Q: The target is large ribosomal subunit protein bL25 from Paenibacillus: MSNRIGVHVRDKQKRGELKQLRRSGRIPAVVFGADKHNVSIDVPKKEFMQWMKTGGGSVVYLQLNNEEELAVLLEDMQRDPLTQDIIHIDFLQVDDKKQVRTKLPIVYAGTPIGTKQGAIVQTNSTMIEVQALPAYIPDSLTVDISGLDVGESLQASELNLPDGVSLVSSEKEILISVLAK

The starting design is a 67-residue minibinder: MDEYELERKEIILASMRELVEDIKNEEDKEKLKEIVEQAENAGNYETFRKFRRLFFRLLYEEEEEEQ

Predicted complex (target, then binder):
């Protein structure tokens, strides 16, 4: 499963290694919320980016050196403003008995009625914030927009959320609109 | 800030305070402590996130600059 990433625990006392680490295709990260201490790790860029393509809002299982596995959510990701390279990742360890909030990508399926006549499809949101127990979080939310006609829009309240998943975003948030030209 | 965001902020702040205590250079430690205080005093989660990002940027700069 693409939701498991092998990671290495970092020795916090070694200085000067971060540039070499990034050149070798790894990104420094911290896992917050571990029982006793932070865990400083490095993450393979290719596997992280592959997981991000599935949405980045689902639970990922970090497999530490030598057997321990942490269930985490992506809390934040920091990019270099000049190069856009990812320079740091924050993960938050999840408790499988507590609800968490995460942002999931919306996959719009189908072509709205009338777009062949020049109507403009305006996508206002590509992500939606939801709340669920970790086990119930899907990778994405698919919604069929083929029934939208000119002058119509889809609001967040109209999404069909999976069992155990509830909406945190505003119910009236406009996700996508079909506009007359 | 709602109750969920407050709990998440407190978990992350505790971790940031632990990272600061590991810093040996006192000038660097004081700069990072000031940022933790700013993050703690943030009135909303977005402001908290901004100070958290600054914290880690500076933390990693101090890690890299020891030549």
């Amino acid at each position: 499963m693409s939701n498991r990433i092998g990671v290495h625990v970092r020795d916090k006392q070694k200085r000067g290694e971060l540039k070499q680490l990034r050149r070798s295709g790894r990104i420094p990260a911290v896992v917050f919320g571990a029982d006793k201490h932070n865990v400083s790790i490095d993450v393979p860029k290719k596997e992280f980016m592959q997981w991000m393509k599935t949405g980045g809002g689902s639970v990922v299982y970090l497999q530490l050196n030598n057997e321990e596995e942490l269930a985490v959510l992506l809390e934040d990701m920091q990019r270099d403003p000049l190069t856009q390279d990812i320079i740091h990742i924050d993960f938050l360890q999840v408790d499988d008995k507590k609800q968490v909030r995460t942002k999931l990508p919306i996959v719009y399926a189908g072509t709205p009625i009338g777009t062949k006549q020049g109507a403009i499809v305006q996508t206002n949101s590509t992500m939606i914030e939801v709340q669920a127990l970790p086990a119930y979080i899907p990778d994405s939310l698919t919604v069929d927009i083929s029934g939208l006609d000119v002058g119509e829009s889809l609001q967040a309240s109209e999404l069909n959320l999976p069992d155990g998943v509830s909406l945190v975003s505003s119910e009236k948030e406009i996700l996508i609109s079909v506009l007359a030209k | 800030m709602d109750e969920y965001e407050l709990e998440r902020k407190e978990i992350i702040l505790a971790s940031m305070r632990e990272l600061v205590e590991d810093i040996k250079n006192e000038e660097d430690k004081e700069k990072l402590k000031e940022i933790v205080e700013q993050a703690e005093n943030a009135g909303n989660y977005e402001t908290f996130r901004k100070f958290r990002r600054l914290f880690f940027r500076l933390l990693y700069e101090e890690e890299e600059e020891e030549q």

How does it sit?

A: Helices 1 and 3 lie across the target's strands, covering Phe32 and His88 and meeting an acidic patch of Glu75, Asp76 and Asp90. The binder's N-terminal end reaches target Arg101. All structures and binding outcomes here are computed predictions, not measurements.

Q: Is binding impaired by Ile11Tyr with Arg52Tyr?

A: Yes, it is predicted to be impaired. Binder Arg52 forms salt bridges with all three acids, whereas tyrosine only hydrogen-bonds to target Asp76. Binder Tyr11 gains a hydrogen bond to target Lys98. Either edit could be responsible, and the start remains the working design.

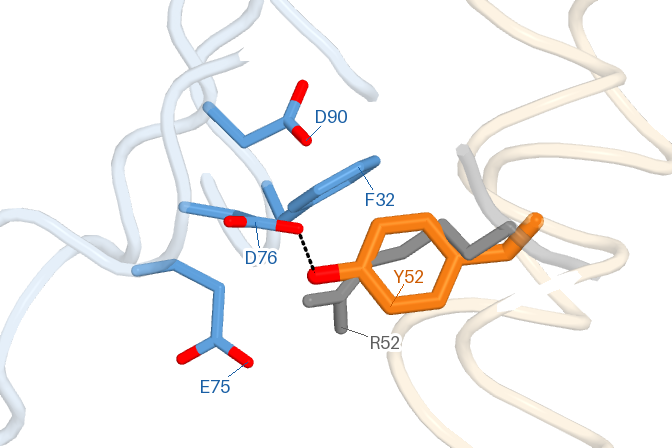
Arg52Tyr, with the old side chain gray, the new one orange, and target Phe32, Glu75, Asp76 and Asp90 blue. Each close-up shows one of several predicted models, with close polar atoms joined by dashes; the description keeps to bonds found in a majority of the models.

Q: Is the variant with Asp2Glu and Phe56Pro a weaker or stronger partner?

A: Weaker, by prediction. Binder position 2 switches its salt bridge from target Arg101 to Lys103, near the like-charged Glu129. Proline keeps target His88 but loses Val30 and Phe32, and may distort helix 3.

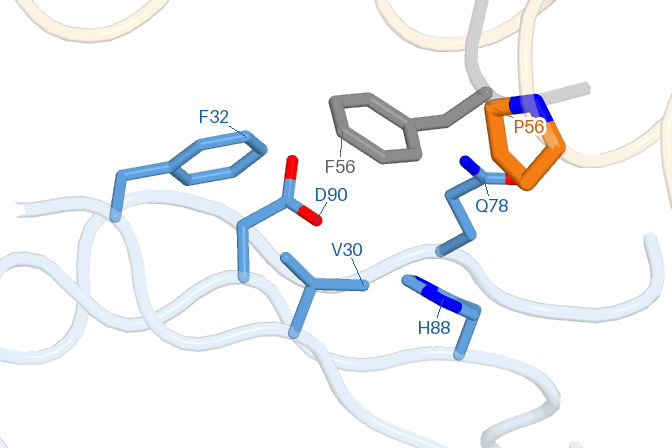
Phe56Pro beside target Val30, Phe32 and His88.

Q: Does the binder bind better with Arg8Ile?

A: Yes, predicted binding is better. Isoleucine gives up a salt bridge to target Glu75 but still rests against Leu92. A compact hydrophobic side chain may suit that leucine better than a flexible charged one. The working design takes this edit.

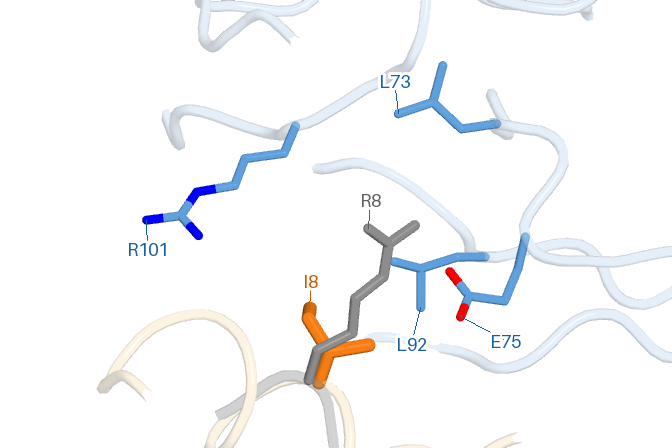
Arg8Ile among target Leu73, Glu75, Leu92 and Arg101.

Q: What is the verdict on Asp2Val: tighter, looser or the same?

A: Much looser, as computed. Valine cannot replace aspartate's salt bridge to target Arg101. No reliable pose emerges, so the structural explanation is uncertain.

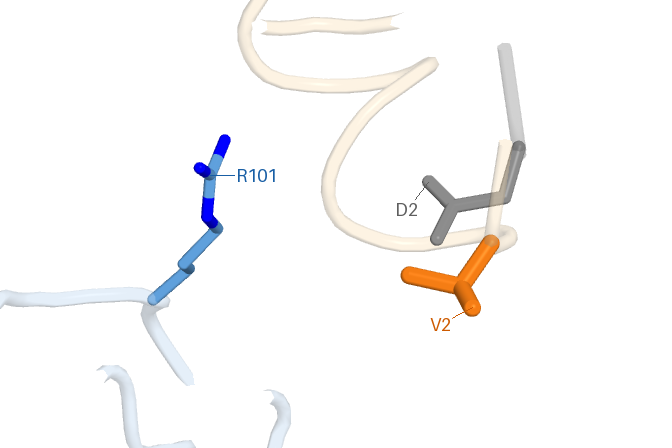
Asp2Val with target Arg101.

Q: Does Gln67Asn make the binder stickier?

A: No, it is modelled as about equally sticky. The binder's last residue loses its packing and hydrogen bond with target Gly16, which apparently contribute little. The edit is not kept.

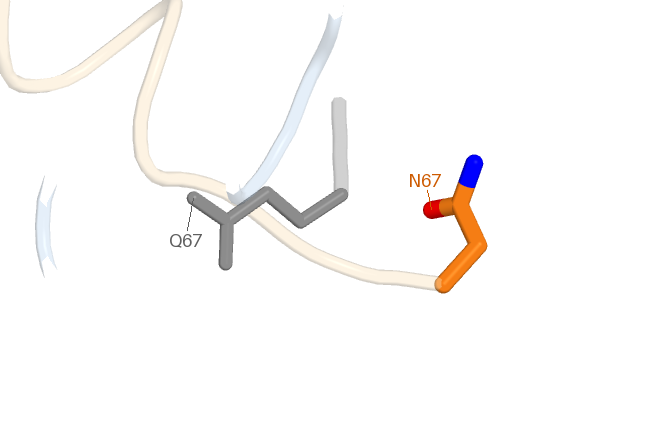
Gln67Asn, with the old binder laid onto the new pose and no target residue near enough to draw.

Q: Is binding impaired by Arg52Ala with Phe56Ser?

A: Yes, severely, in the prediction. Alanine loses the salt bridges to the target's acidic patch. Serine trades packing against target Val30, Phe32 and His88 for a hydrogen bond to Asp90. This trial cannot separate the two losses.

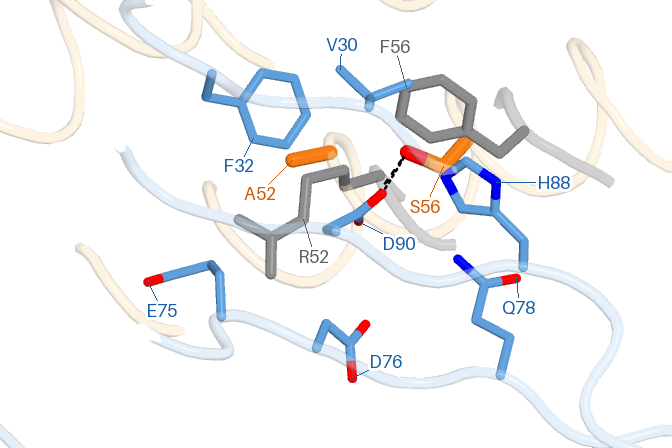
Arg52Ala and Phe56Ser facing target Val30, Phe32, Glu75, Asp76, His88 and Asp90.

Q: Is the Glu7Leu variant a weaker or stronger partner?

A: Neither, by prediction. The salt bridge to target Lys98 disappears and leucine finds no lasting partner, suggesting that this pair is dispensable. The working design keeps Glu7.

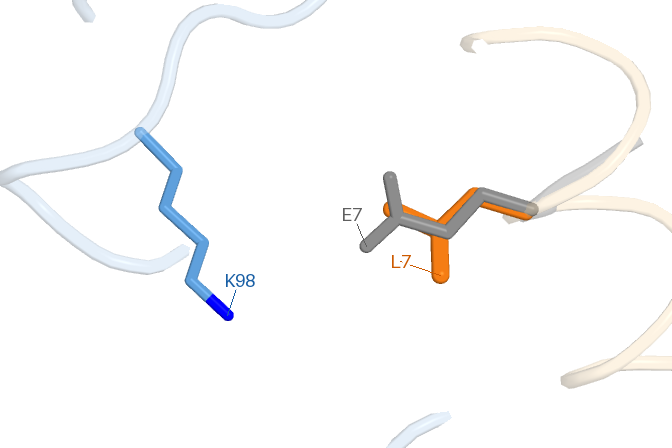
Glu7Leu with target Lys98.

Q: Does the binder bind better with Asp22Trp?

A: No, computed binding is about the same. Aspartate only grazes target Lys12 and Arg15, while tryptophan lies against that lysine. The added contact brings no evident benefit, and the edit is dropped.

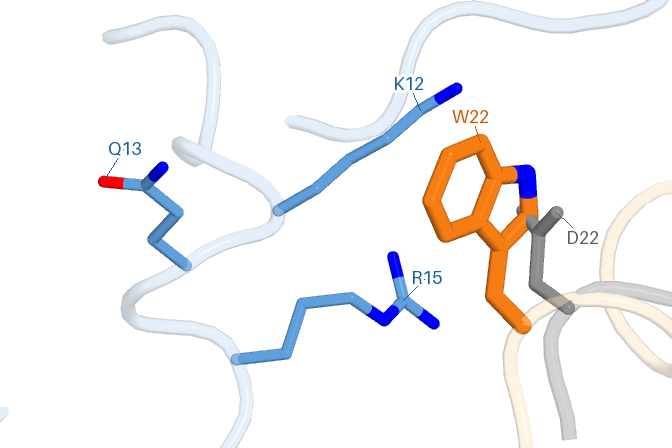
Asp22Trp near target Lys12, Gln13 and Arg15.

Q: And Ser15Ala: tighter, looser or the same?

A: The same, as modelled. Both small side chains fit against target Phe32 and Asn38, so the hydroxyl seems unnecessary. Serine stays.

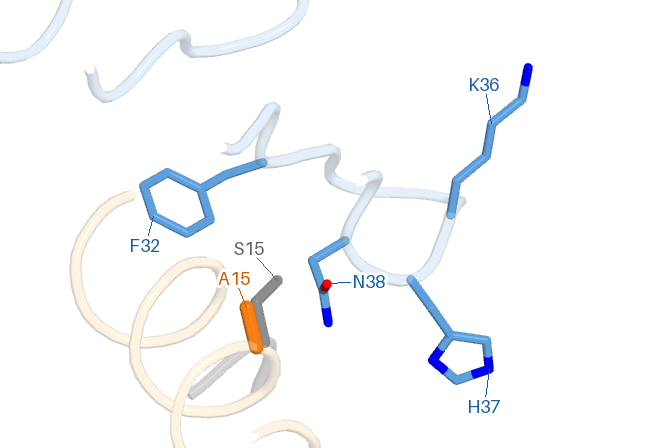
Ser15Ala beside target Phe32, His37 and Asn38.

Q: Does Phe56Asp make the binder stickier?

A: No, it is predicted to be less sticky. Aspartate hydrogen-bonds to target Gln78 and His88, but leaves Val30 and Phe32 and sits close to Asp90. A negative charge probably suits this partly hydrophobic, partly acidic spot poorly.

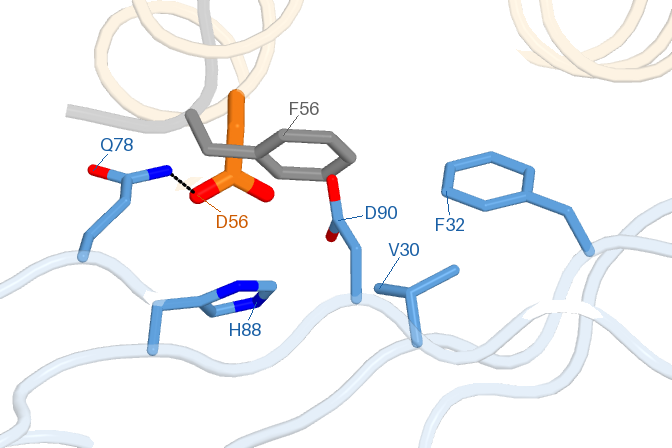
Phe56Asp among target Phe32, Gln78, His88 and Asp90.

Q: Is binding impaired by Arg52Val?

A: No, predicted binding is preserved. Valine loses the bridges to the acidic patch, but binder Arg49 picks up target Asp90 and may compensate. Arg52 thus looks replaceable, though the working design retains it.

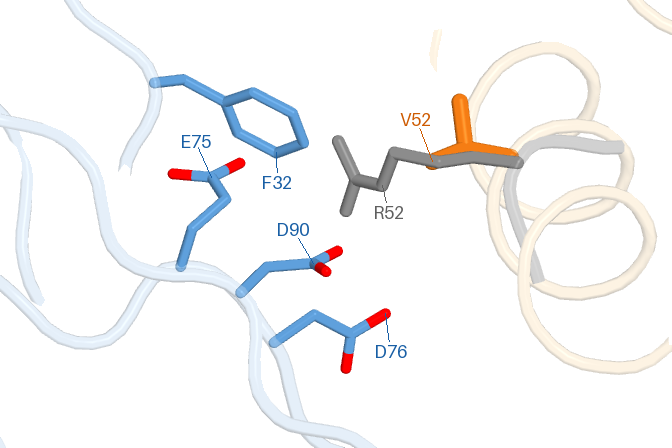
Arg52Val facing target Phe32, Glu75, Asp76 and Asp90.

Q: Is the Asp2Ser variant a weaker or stronger partner?

A: Far weaker, as computed. Serine only brushes target Arg101, where aspartate makes a salt bridge. Being small and polar seems insufficient without the charge.

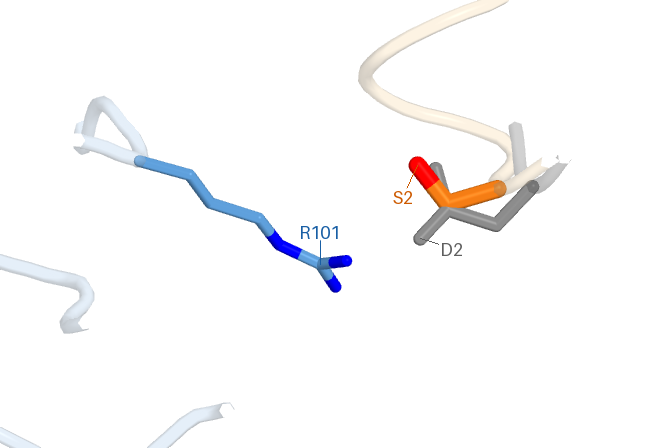
Asp2Ser with target Arg101.

Q: Does the binder bind better with Tyr45Phe and Glu62Pro?

A: No, the prediction is worse. Removing the tyrosine hydroxyl removes a hydrogen bond to target Glu75. Proline makes closer contact with target Arg15 than glutamate does, but may strain the helix. Either could explain the decline.

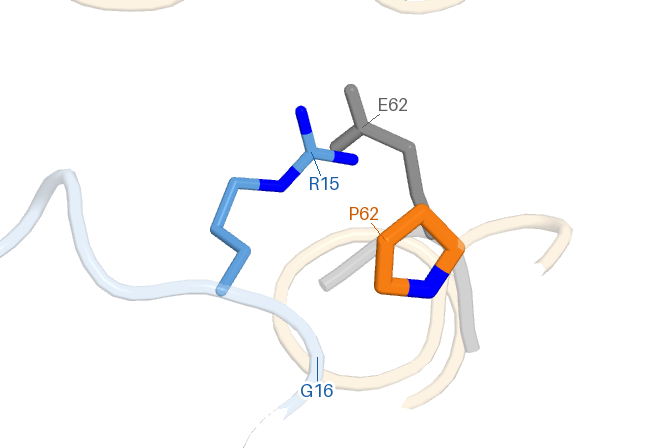
Glu62Pro near target Arg15 and Gly16.

Q: What is the verdict on Asp2Asn with Arg57Glu?

A: Much looser, by prediction. Asparagine resembles aspartate in shape but is neutral, and the bridge to target Arg101 vanishes. Binder position 57 hardly reaches the target in either form. The other position 2 edits point toward Asp2Asn as the cause, though it is not isolated here.

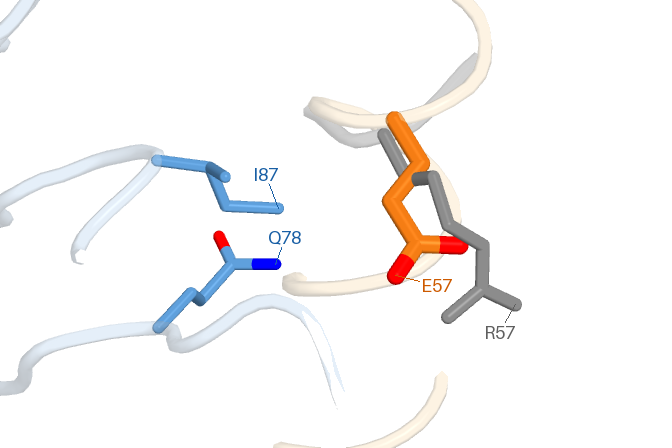
Arg57Glu near target Gln78 and Ile87.

Q: Does Phe56Pro alone make the binder stickier?

A: No, less sticky, as modelled. Proline again keeps only target His88, and binder Tyr60 slips off target Pro28 and His88. Proline lacks the backbone hydrogen that helices use for bonding, so it may unsettle this stretch.

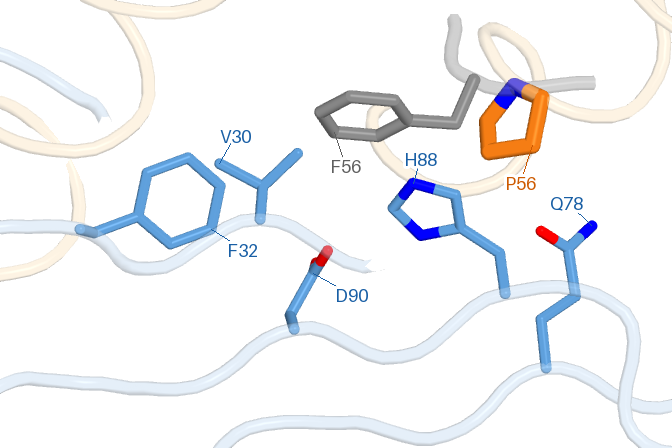
Phe56Pro with target Val30, Phe32 and His88.

Q: Is binding impaired by Ile11Tyr with Arg52Tyr, now that the working design carries Ile8?

A: Yes, a large loss is predicted. Binder position 11 moves from target Phe32 to Ala34, and binder Tyr52 only skims the acidic patch. Since valine is tolerated at 52, lost salt bridges alone seem an inadequate explanation. Tyrosine's bulk at either site may matter.

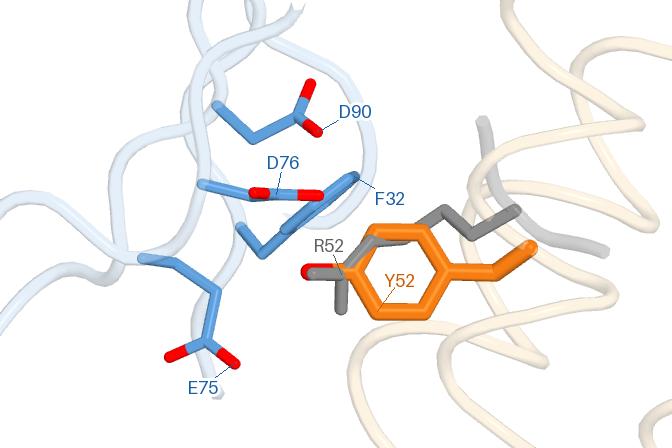
Arg52Tyr facing target Phe32, Glu75, Asp76 and Asp90.

Q: Is the variant with Phe56Ile and Leu59Tyr a weaker or stronger partner?

A: Stronger, by prediction. Isoleucine keeps target His88 while releasing Val30 and Phe32. Binder Leu59 has no lasting contact, but tyrosine there lies against target Arg15 and hydrogen-bonds to it through the backbone. The pose shifts, and binder Glu61 pairs with target Arg22. Neither edit can take sole credit, and both join the working design.

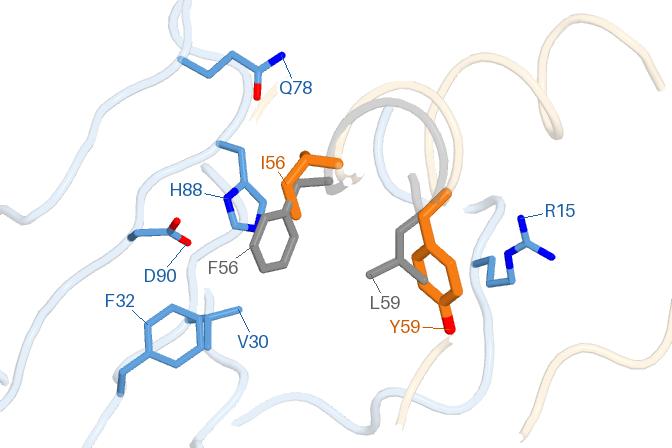
Phe56Ile and Leu59Tyr with target Arg15, Val30, Phe32 and His88.

Q: Does the binder bind better with Ile12Lys and Gln67Glu?

A: No, computed binding is about the same. The new lysine keeps isoleucine's contact with target Phe32 and adds salt bridges to Glu75 and Asp90, perhaps offset by the cost of shedding water. Binder position 67 stays free. Neither edit is kept.

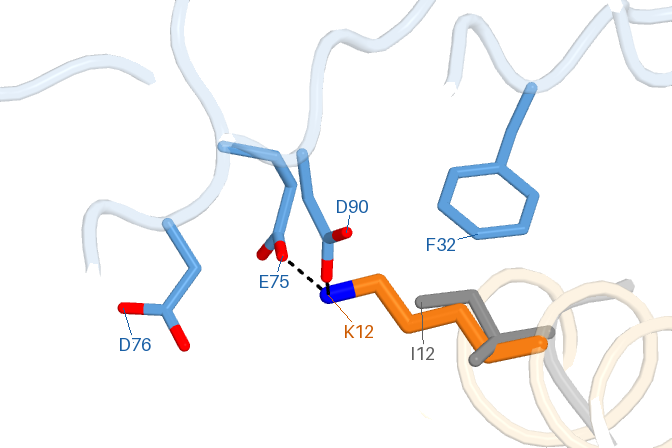
Ile12Lys beside target Phe32, Glu75, Asp76 and Asp90.

Q: Which design is best overall?

A: The one carrying Arg8Ile, Phe56Ile and Leu59Tyr, which has a confidently modelled interface and is predicted to bind far better than the start: MDEYELEIKEIILASMRELVEDIKNEEDKEKLKEIVEQAENAGNYETFRKFRRLFIRLYYEEEEEEQ

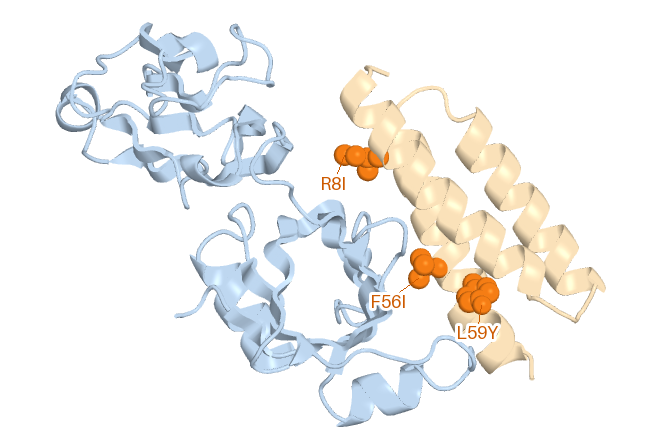
The final complex, with the target pale blue, the binder pale orange and the changed side chains as orange spheres.

Q: What does this target want from a binder?

A: The predictions most clearly favor aspartate at binder position 2, paired with target Arg101, with binder Tyr4 packed alongside. On helix 1, they favor hydrophobic Ile8 against target Leu92, while binder Ile11, Ile12 and a small residue at 15 cover target Phe32.

On helix 3, Tyr45, Arg49, Arg52 and Arg53 meet the target's acidic patch, although Arg52 can give way to valine. Binder position 56 does best with a sizeable hydrophobic side chain against target His88, especially isoleucine combined with Tyr59 reaching target Arg15.

The predictions disfavor neutral residues at binder position 2 and proline or aspartate at 56. They also disfavor tyrosines at both 11 and 52, Arg52Ala with Phe56Ser, and Tyr45Phe with Glu62Pro. The edits at binder positions 7, 22 and 67 change little, and extra salt bridges do not by themselves ensure tighter predicted binding.